A tryptophan on a helix of the target, an M67 family metallopeptidase from Cohnella, marked the site addressed by a 79-residue minibinder. All structures and binding effects described here came from prediction, and none was measured.

The target sequence was: MSNVMSVKLAQQMNNDLIAACRSRLPQEACGVIYGKKSESGETLIPDGFSLVRNVSSSANDSFAFDRNDWIAACYEAQKNQRHIVGVFHSHPAGTCAPSVRDEQALVPWESYWIVGFAGPHPNTAVFKHTGDEWIPLPLTCVP

The starting binder sequence was: MNELLDKVEKETKKRIKEKGININDVEIEYDKNKLIFINIYGKGLSARDLFKVKFISKEVFEEFLPDLDVSESVPFQIQ

Predicted complex (target, then binder):
Amino acid sequence: MSNVMSVKLAQQMNNDLIAACRSRLPQEACGVIYGKKSESGETLIPDGFSLVRNVSSSANDSFAFDRNDWIAACYEAQKNQRHIVGVFHSHPAGTCAPSVRDEQALVPWESYWIVGFAGPHPNTAVFKHTGDEWIPLPLTCVP
Amino acid sequence: MNELLDKVEKETKKRIKEKGININDVEIEYDKNKLIFINIYGKGLSARDLFKVKFISKEVFEEFLPDLDVSESVPFQIQ
Repeated sequence: MSNVMSVKLAQQMNNDLIAACRSRLPQEACGVIYGKKSESGETLIPDGFSLVRNVSSSANDSFAFDRNDWIAACYEAQKNQRHIVGVFHSHPAGTCAPSVRDEQALVPWESYWIVGFAGPHPNTAVFKHTGDEWIPLPLTCVP
Repeated sequence: MNELLDKVEKETKKRIKEKGININDVEIEYDKNKLIFINIYGKGLSARDLFKVKFISKEVFEEFLPDLDVSESVPFQIQ
């Protein structure tokens, strides 16, 4: 289980993430989150993201990473001394809450980011997973 | 490097099995672009077991390759 307890997110990065996810509608967008952790390891400090093509056969309500895009994201991280601290995907018609399908497709990560497009405005939520349950991580957007 | 990665593969697989977690294989993939990937071959693993497997692989890497930042530099994949 990750030791992360909260997320400190630049507002511009949140805006960019939502815009990137919107560009893939009506399909689920997905990809990786770059960042670092505070010295204590309890605060996640994201510093960017990369979209990964969604190659799911049911891409409007599920996602699967394109392998070449995944490898490129890993190379980008290593080449630029960045760290992948989580994965993201979007819910084109749903909220930012984890779904049953999200639970069934779980792969261990430090954080899980969901951009939901249901409702008047898109929302971003971040979670960790204990192996048994999703735990929301408080998200503070900063300028 | 290959000989050291083979040891990491064998030790990781051994420790996972010692925890009673049923997996088919552990493979360390060295990409031509100098990326190292940890591939775990196993289906039907619970989320709890998947986190244990990731923790074990991280521990083994840190013991055998202490200068490598495994948790952040070596992607973990389930196959």

The tryptophan, Trp70, initially formed a hydrogen bond with binder Gln77. Along the same target helix, binder Leu35, Phe37 and Pro75 gathered around Cys74, and binder Glu29 made a salt bridge with Arg67. The binder's second helix covered another patch, where its Leu50, Phe51 and Lys54 met target Pro108 and its Arg48 paired with target Asp132. Each variant was made by swapping binder residues in the running best, which at first was the starting design, and was compared with it.

With leucine in place of Phe51, computed binding went down sharply. The phenylalanine had rested against target Pro108, His129 and Gly131, whereas the variant could not be placed reliably on the target. Leucine is also hydrophobic, so the loss suggested a need for the size or flat face of an aromatic ring.

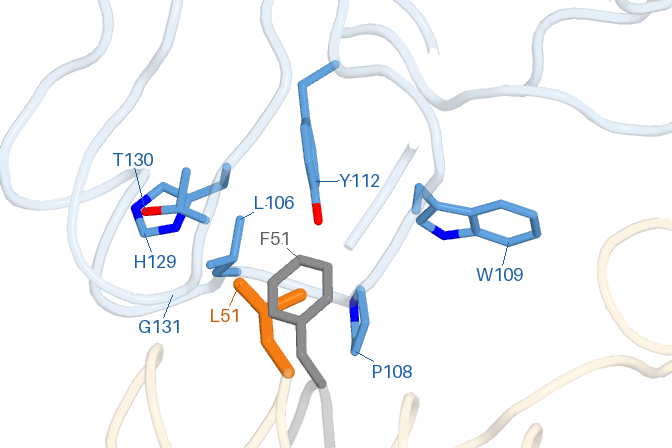
Leucine (orange) in place of binder Phe51 (gray), with target residues in blue, including Pro108, His129 and Gly131. Dashes in these pictures mark polar contacts in a single prediction; a bond that most other predictions lack is treated as absent in the text.

A variant combining phenylalanine in place of Leu35, proline in place of Ala47 and leucine in place of Phe51 was far less likely to bind, by the model. Leu35 had touched target Cys74, Tyr75 and Gln78, and Ala47 target Gly131; no dependable complex emerged afterwards. The swap at position 51 had been very costly alone, so the other two could not be judged.

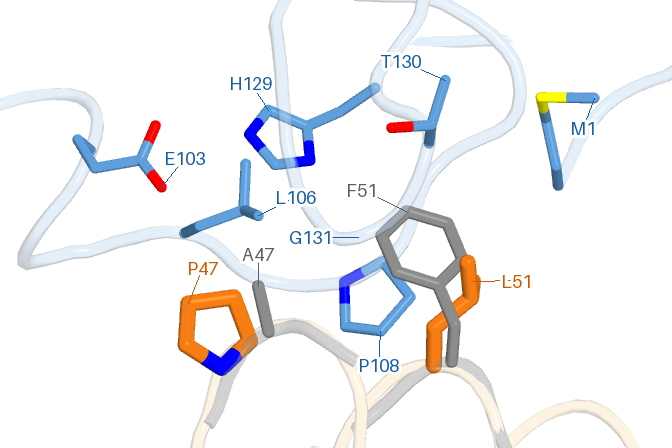
Leucine in place of Phe51 and proline in place of Ala47, overlaid on the earlier pose near target Pro108, His129 and Gly131.

Alanine in place of Leu35 lowered computed binding. From the binder's second strand, leucine had reached across target Cys74, Tyr75 and Gln78. A methyl group probably could not cover that stretch of helix, although the variant's position was too uncertain to show its contacts.

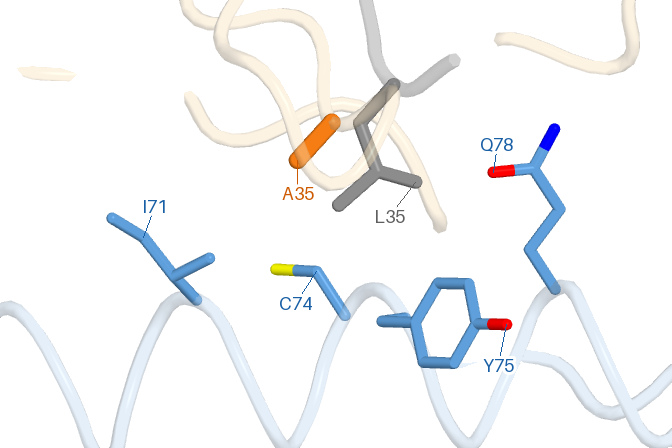
Alanine in place of Leu35, beside target Cys74, Tyr75 and Gln78.

Methionine in place of Phe37, leucine in place of Phe51 and valine in place of Gln77 together sent computed binding steeply down. Phe37 had lain against target Cys74 and Gln77 had bonded to target Trp70, but the variant had no well-defined binding mode. Losing the ring at position 51 could again have been enough to explain the result.

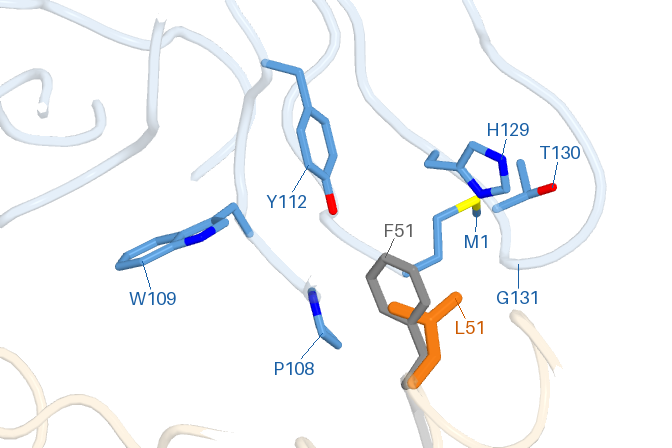
Leucine in place of Phe51, overlaid on the earlier pose near target Pro108, Trp109 and His129.

Alanine in place of Lys54 made the design less likely to bind, by the model. Lysine had both touched target Pro108 and donated a hydrogen bond to its backbone; alanine kept only the nonpolar contact. Binder Asn33 gained a backbone hydrogen bond to target Gln78, and binder Phe37 reached target Ile71, but these apparently did not make up for the missing lysine.

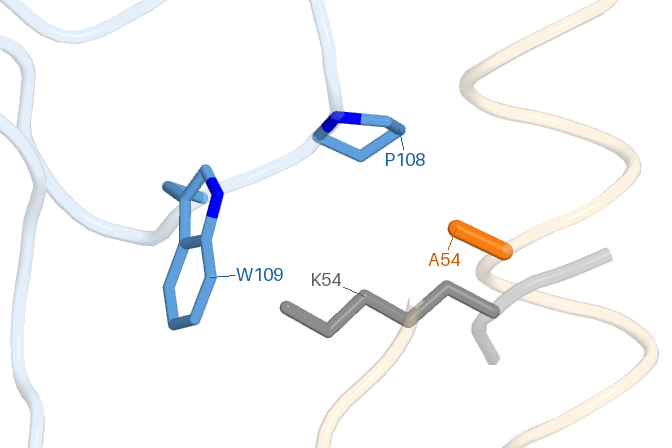
Alanine in place of Lys54, beside target Pro108 and Trp109.

Tyrosine in place of Phe37 caused a large fall in computed binding. The original ring, on the second strand, had sat against target Cys74, and the variant yielded no trustworthy arrangement. Tyrosine adds only a hydroxyl, which may have lacked room or a hydrogen-bonding partner against the target helix.

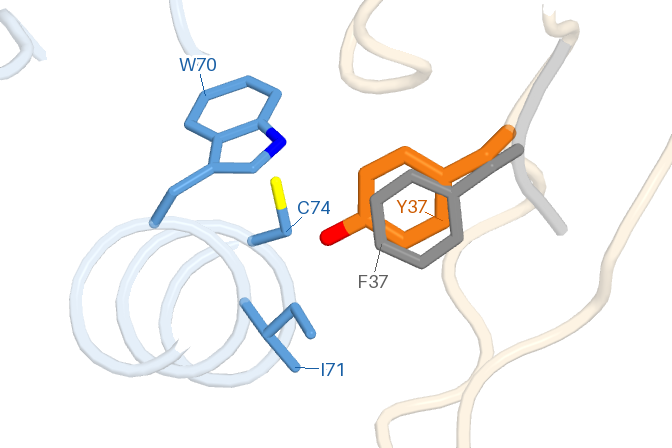
Tyrosine in place of Phe37, overlaid on the earlier pose near target Trp70, Ile71 and Cys74.

With serine in place of Phe51, the model rated the design much less likely to bind. No reliable contacts replaced those of the ring with target Pro108, His129 and Gly131. Small, polar serine thus fared as greasy leucine had, supporting the inference that this patch favored a broad aromatic surface.

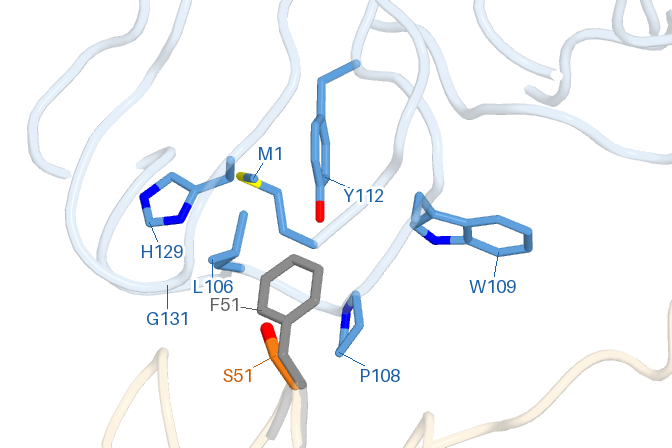
Serine in place of Phe51, overlaid on the earlier pose near target Pro108, His129 and Gly131.

Methionine in place of Lys54 brought computed binding down markedly and left the binder's placement unresolved. Methionine retains much of lysine's length but, like alanine, lacks the charged amino group that had bonded to the backbone of target Pro108. That shared loss could account for both declines, though not for why methionine fared worse.

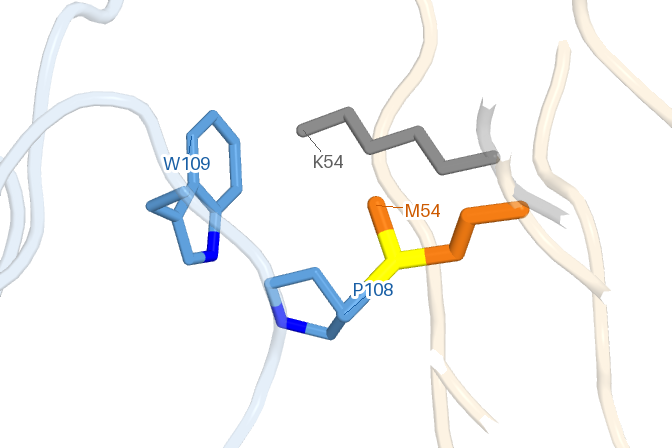
Methionine in place of Lys54, beside target Pro108 and Trp109.

With glutamine in place of Glu72, computed binding went up. In this binder loop, glutamate had simply leaned on target His83. Glutamine kept that contact, reached target Trp109 and formed a hydrogen bond to the backbone of target Ile84, plausibly because an amide can donate hydrogen bonds where a carboxylate cannot. Elsewhere, binder Phe37 gained target Ile71 and Tyr75 and binder Asn33 bonded to target Gln78, while binder Leu50 slipped off target Pro108. This variant became the running best.

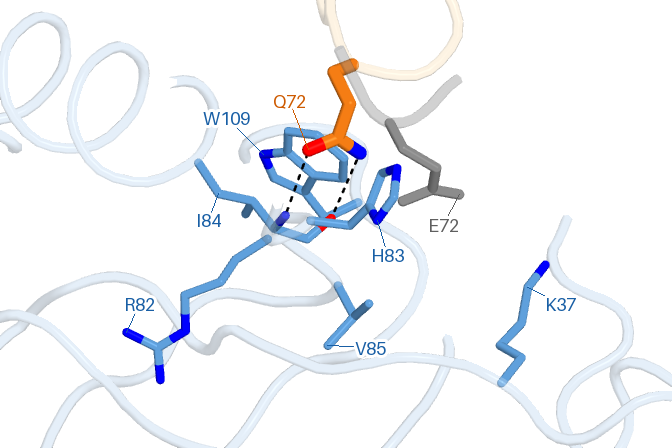
Glutamine in place of Glu72, beside target His83, Ile84 and Trp109.

A variant carrying histidine in place of Asp31, aspartate in place of Ser73 and methionine in place of Gln77 was more likely to bind, by the model. On the first strand, histidine preserved the aspartate's hydrogen bond and contact with target Tyr75 while extending to Ile71. Neither Ser73 nor Gln77 had held a consistent contact in the running best; now Asp73 bonded to target Gln78, and Met77 lay against target Phe65 and Trp70. Binder Gln72 shifted its backbone partner from target Ile84 to Arg82, and binder Asn39 lost a hydrogen bond to target Arg67. Wider nonpolar coverage and the new polar link may both have helped, but no single swap could be credited. All three were carried forward.

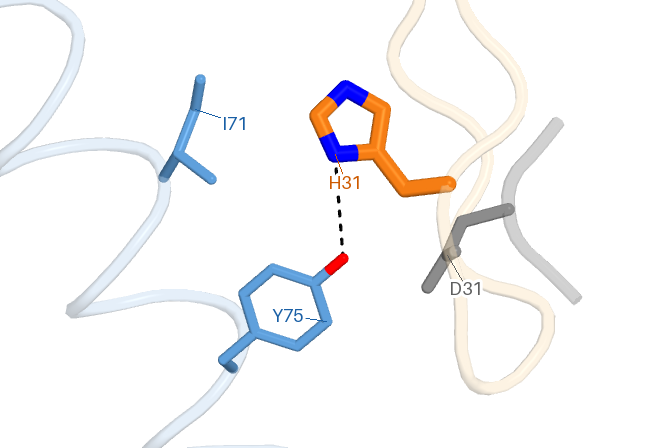
Histidine in place of Asp31, beside target Ile71 and Tyr75.

Isoleucine in place of Leu35 reduced computed binding. The new side chain still met target Tyr75 and Gln78 but no longer Cys74, while binder His31 and Met77 lost target Ile71 and Phe65, respectively. Taken with the alanine result, this suggested that leucine's reach and shape mattered, since isoleucine has the same volume but branches closer to the backbone.

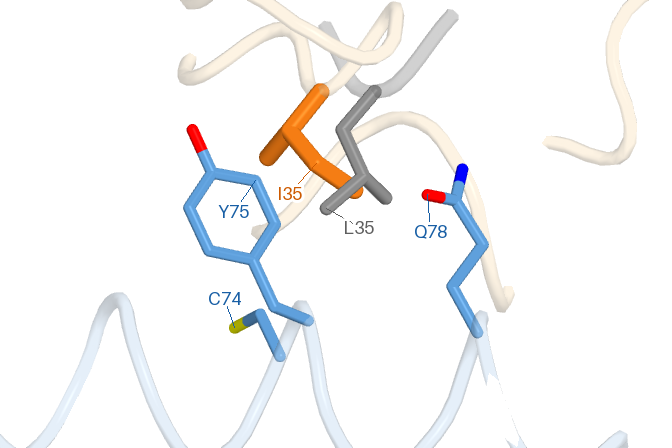
Isoleucine in place of Leu35, beside target Cys74, Tyr75 and Gln78.

Valine in place of Leu35, tyrosine in place of Phe37 and phenylalanine in place of Met77 left the design far less likely to bind, by the model. The original residues had covered the target from Phe65 to Gln78, with binder Phe37 against Trp70, Ile71 and Cys74, and the variant could not be positioned with confidence. Tyrosine was a likely contributor, given its earlier effect alone, but the other swaps may have added to the loss.

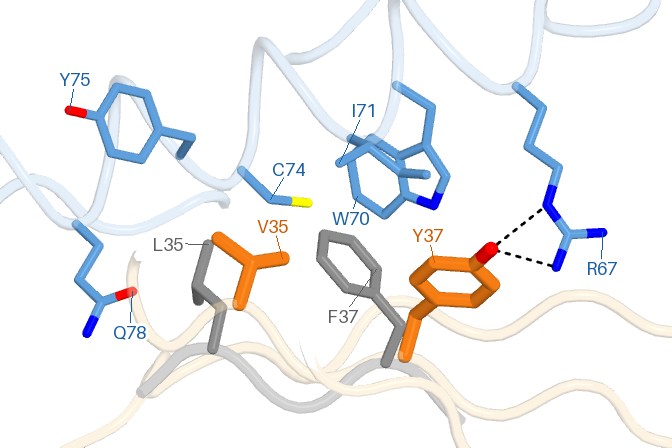
Tyrosine in place of Phe37 and valine in place of Leu35, beside target Trp70, Ile71, Cys74 and Tyr75.

With glutamate in place of Gln72, asparagine in place of Asp73 and alanine in place of Pro75, computed binding went down. Glutamate kept a hydrogen bond to target His83 but lost the one to the backbone of Arg82, whereas asparagine still bonded to target Gln78. Alanine only grazed target Trp70 and Cys74, where the proline ring had fitted closely. The contacts pointed toward positions 72 and 75, without separating their effects.

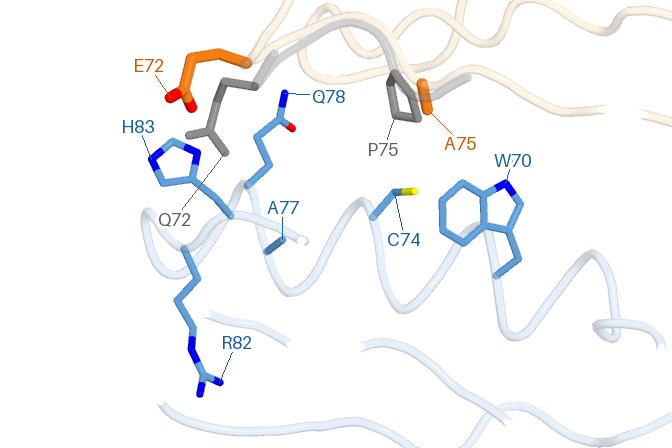
Glutamate in place of Gln72 and alanine in place of Pro75, beside target Trp70, Cys74, Arg82 and His83.

Valine in place of Ile78 left computed binding essentially unchanged. Isoleucine, on the third strand, had only brushed target Val107 and Pro108. Valine settled against Val107, while binder Leu50 lost target Leu106, perhaps an even trade. The swap was not kept.

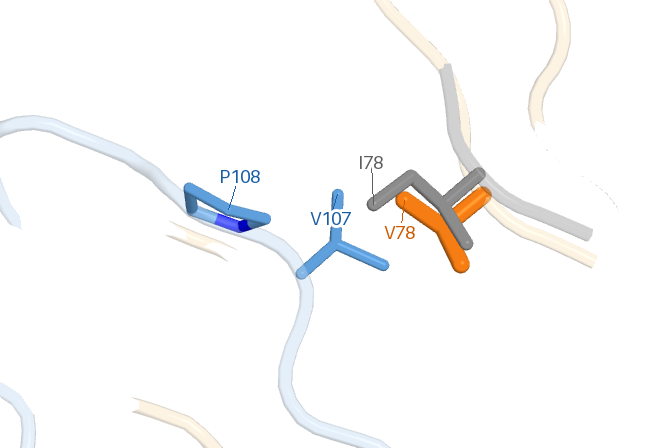
Valine in place of Ile78, beside target Val107 and Pro108.

With tyrosine in place of Ile78, the design was about as likely to bind as before, by the model. The ring covered target Val107 and Pro108, but binder Phe37 lost target Trp70, binder Leu50 lost target Leu106, and binder Lys54 gave up its hydrogen bond to target Pro108. Local gains seemed to be offset elsewhere, and isoleucine stayed.

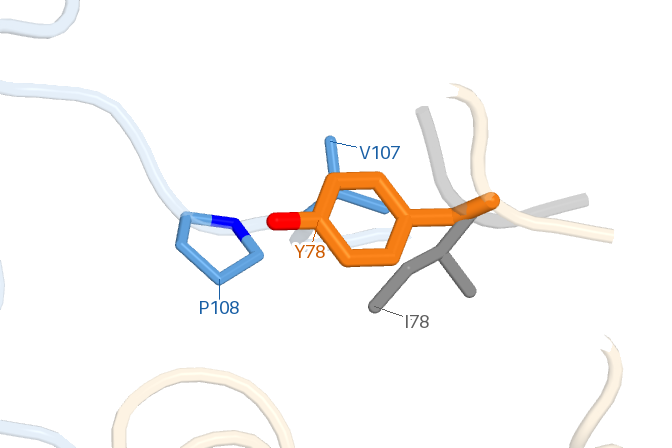
Tyrosine in place of Ile78, beside target Val107 and Pro108.

Arginine in place of Lys32 made little difference to computed binding. At this first-strand position, a glancing contact with target Tyr75 became a fuller one, while binder Gln72 no longer lay against target His83. Exchanging one long, positive side chain for another apparently offered no net benefit, and lysine was retained.

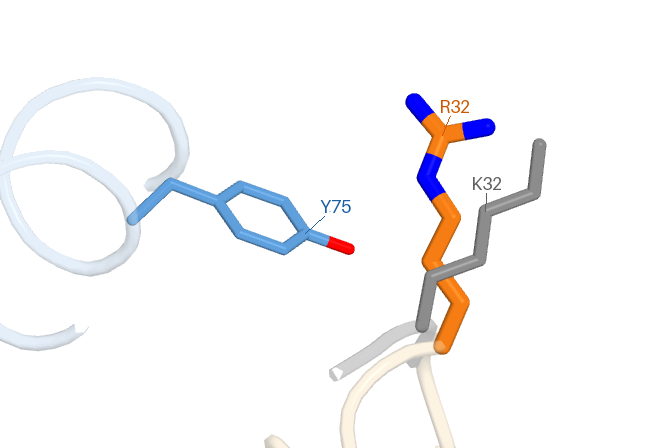
Arginine in place of Lys32, beside target Tyr75.

Leucine in place of Glu29, glutamate in place of Asp69 and glutamine in place of Asp73 drove computed binding far down. Glu29 had paired with target Arg67, Asp69 had skimmed target His83, and Asp73 had bonded to target Gln78. Leucine cannot form a salt bridge, which offered one explanation, but with simultaneous swaps and no credible complex the cause remained open.

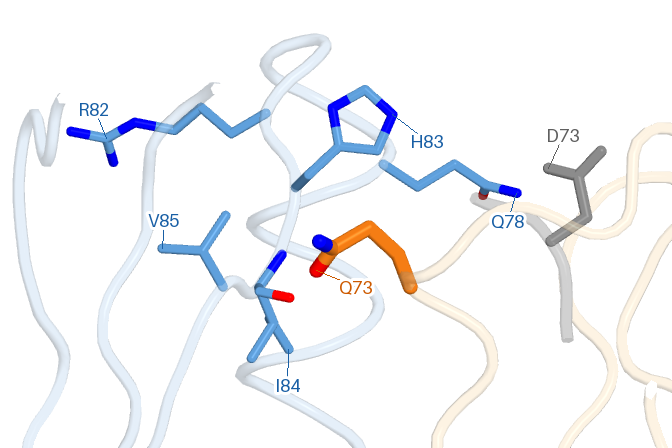
Glutamine in place of Asp73, overlaid on the earlier pose near target Gln78, Arg82 and His83.

Lysine in place of Leu50 raised computed binding. Leucine had made only nonpolar contact with target Leu106 and Pro108. Lysine still lay along Pro108 and added hydrogen bonds to the backbone of target Gln104 and Leu106, so its hydrocarbon stem and amino tip appeared well matched to a proline with carbonyl groups nearby. Binder Phe51 also gained target Leu106, and binder Met77 gained target Val107. The swap was kept.

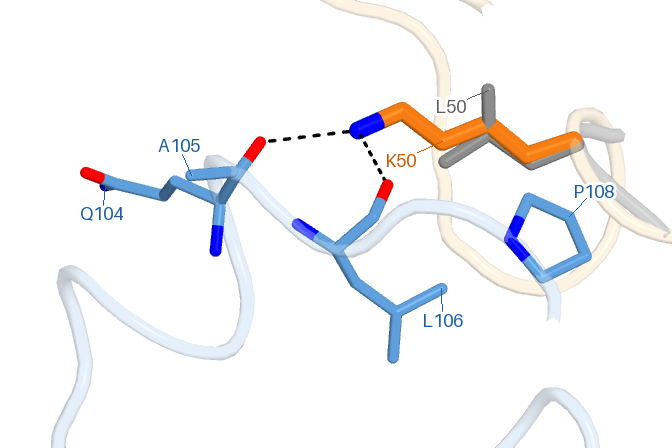
Lysine in place of Leu50, beside target Gln104, Leu106 and Pro108.

This last variant was the best overall and, by the model, far more likely to bind than the starting design, with a confidently predicted interface. It carried histidine in place of Asp31, lysine in place of Leu50, glutamine in place of Glu72, aspartate in place of Ser73 and methionine in place of Gln77.

Its sequence was: MNELLDKVEKETKKRIKEKGININDVEIEYHKNKLIFINIYGKGLSARDKFKVKFISKEVFEEFLPDLDVSQDVPFMIQ

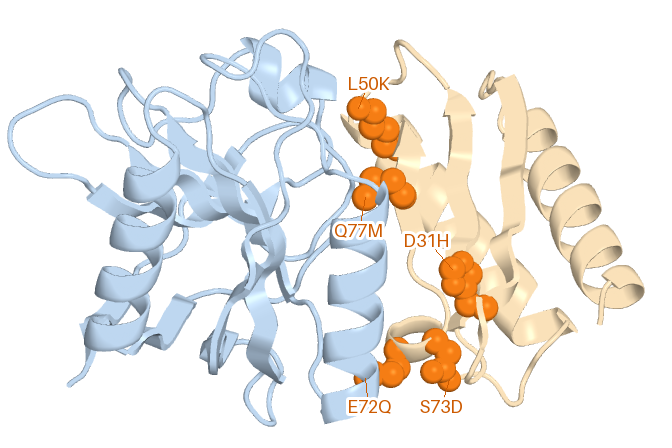
The whole final complex, with the target pale blue, the binder pale orange and the side chains that differ from the start as orange spheres.

Against the target helix bearing Trp70 and Cys74, the predictions favored closely fitted nonpolar side chains: leucine at binder position 35, phenylalanine at 37 and, on less direct evidence, proline at 75. Around target Pro108 they favored phenylalanine at binder position 51, flanked by lysines at 50 and 54 that could donate hydrogen bonds to the target backbone. Near target His83, a neutral amide at binder position 72 was preferred to an acid. Binder Glu29, His31, Asp73 and Met77 supplied further polar and nonpolar contacts, although they were tested only in combination, while positions 32 and 78 tolerated the swaps tried. The changes to avoid, by these predictions, were shortening or rebranching binder Leu35, adding a hydroxyl to Phe37, removing the ring of Phe51 and taking the amino group from Lys54.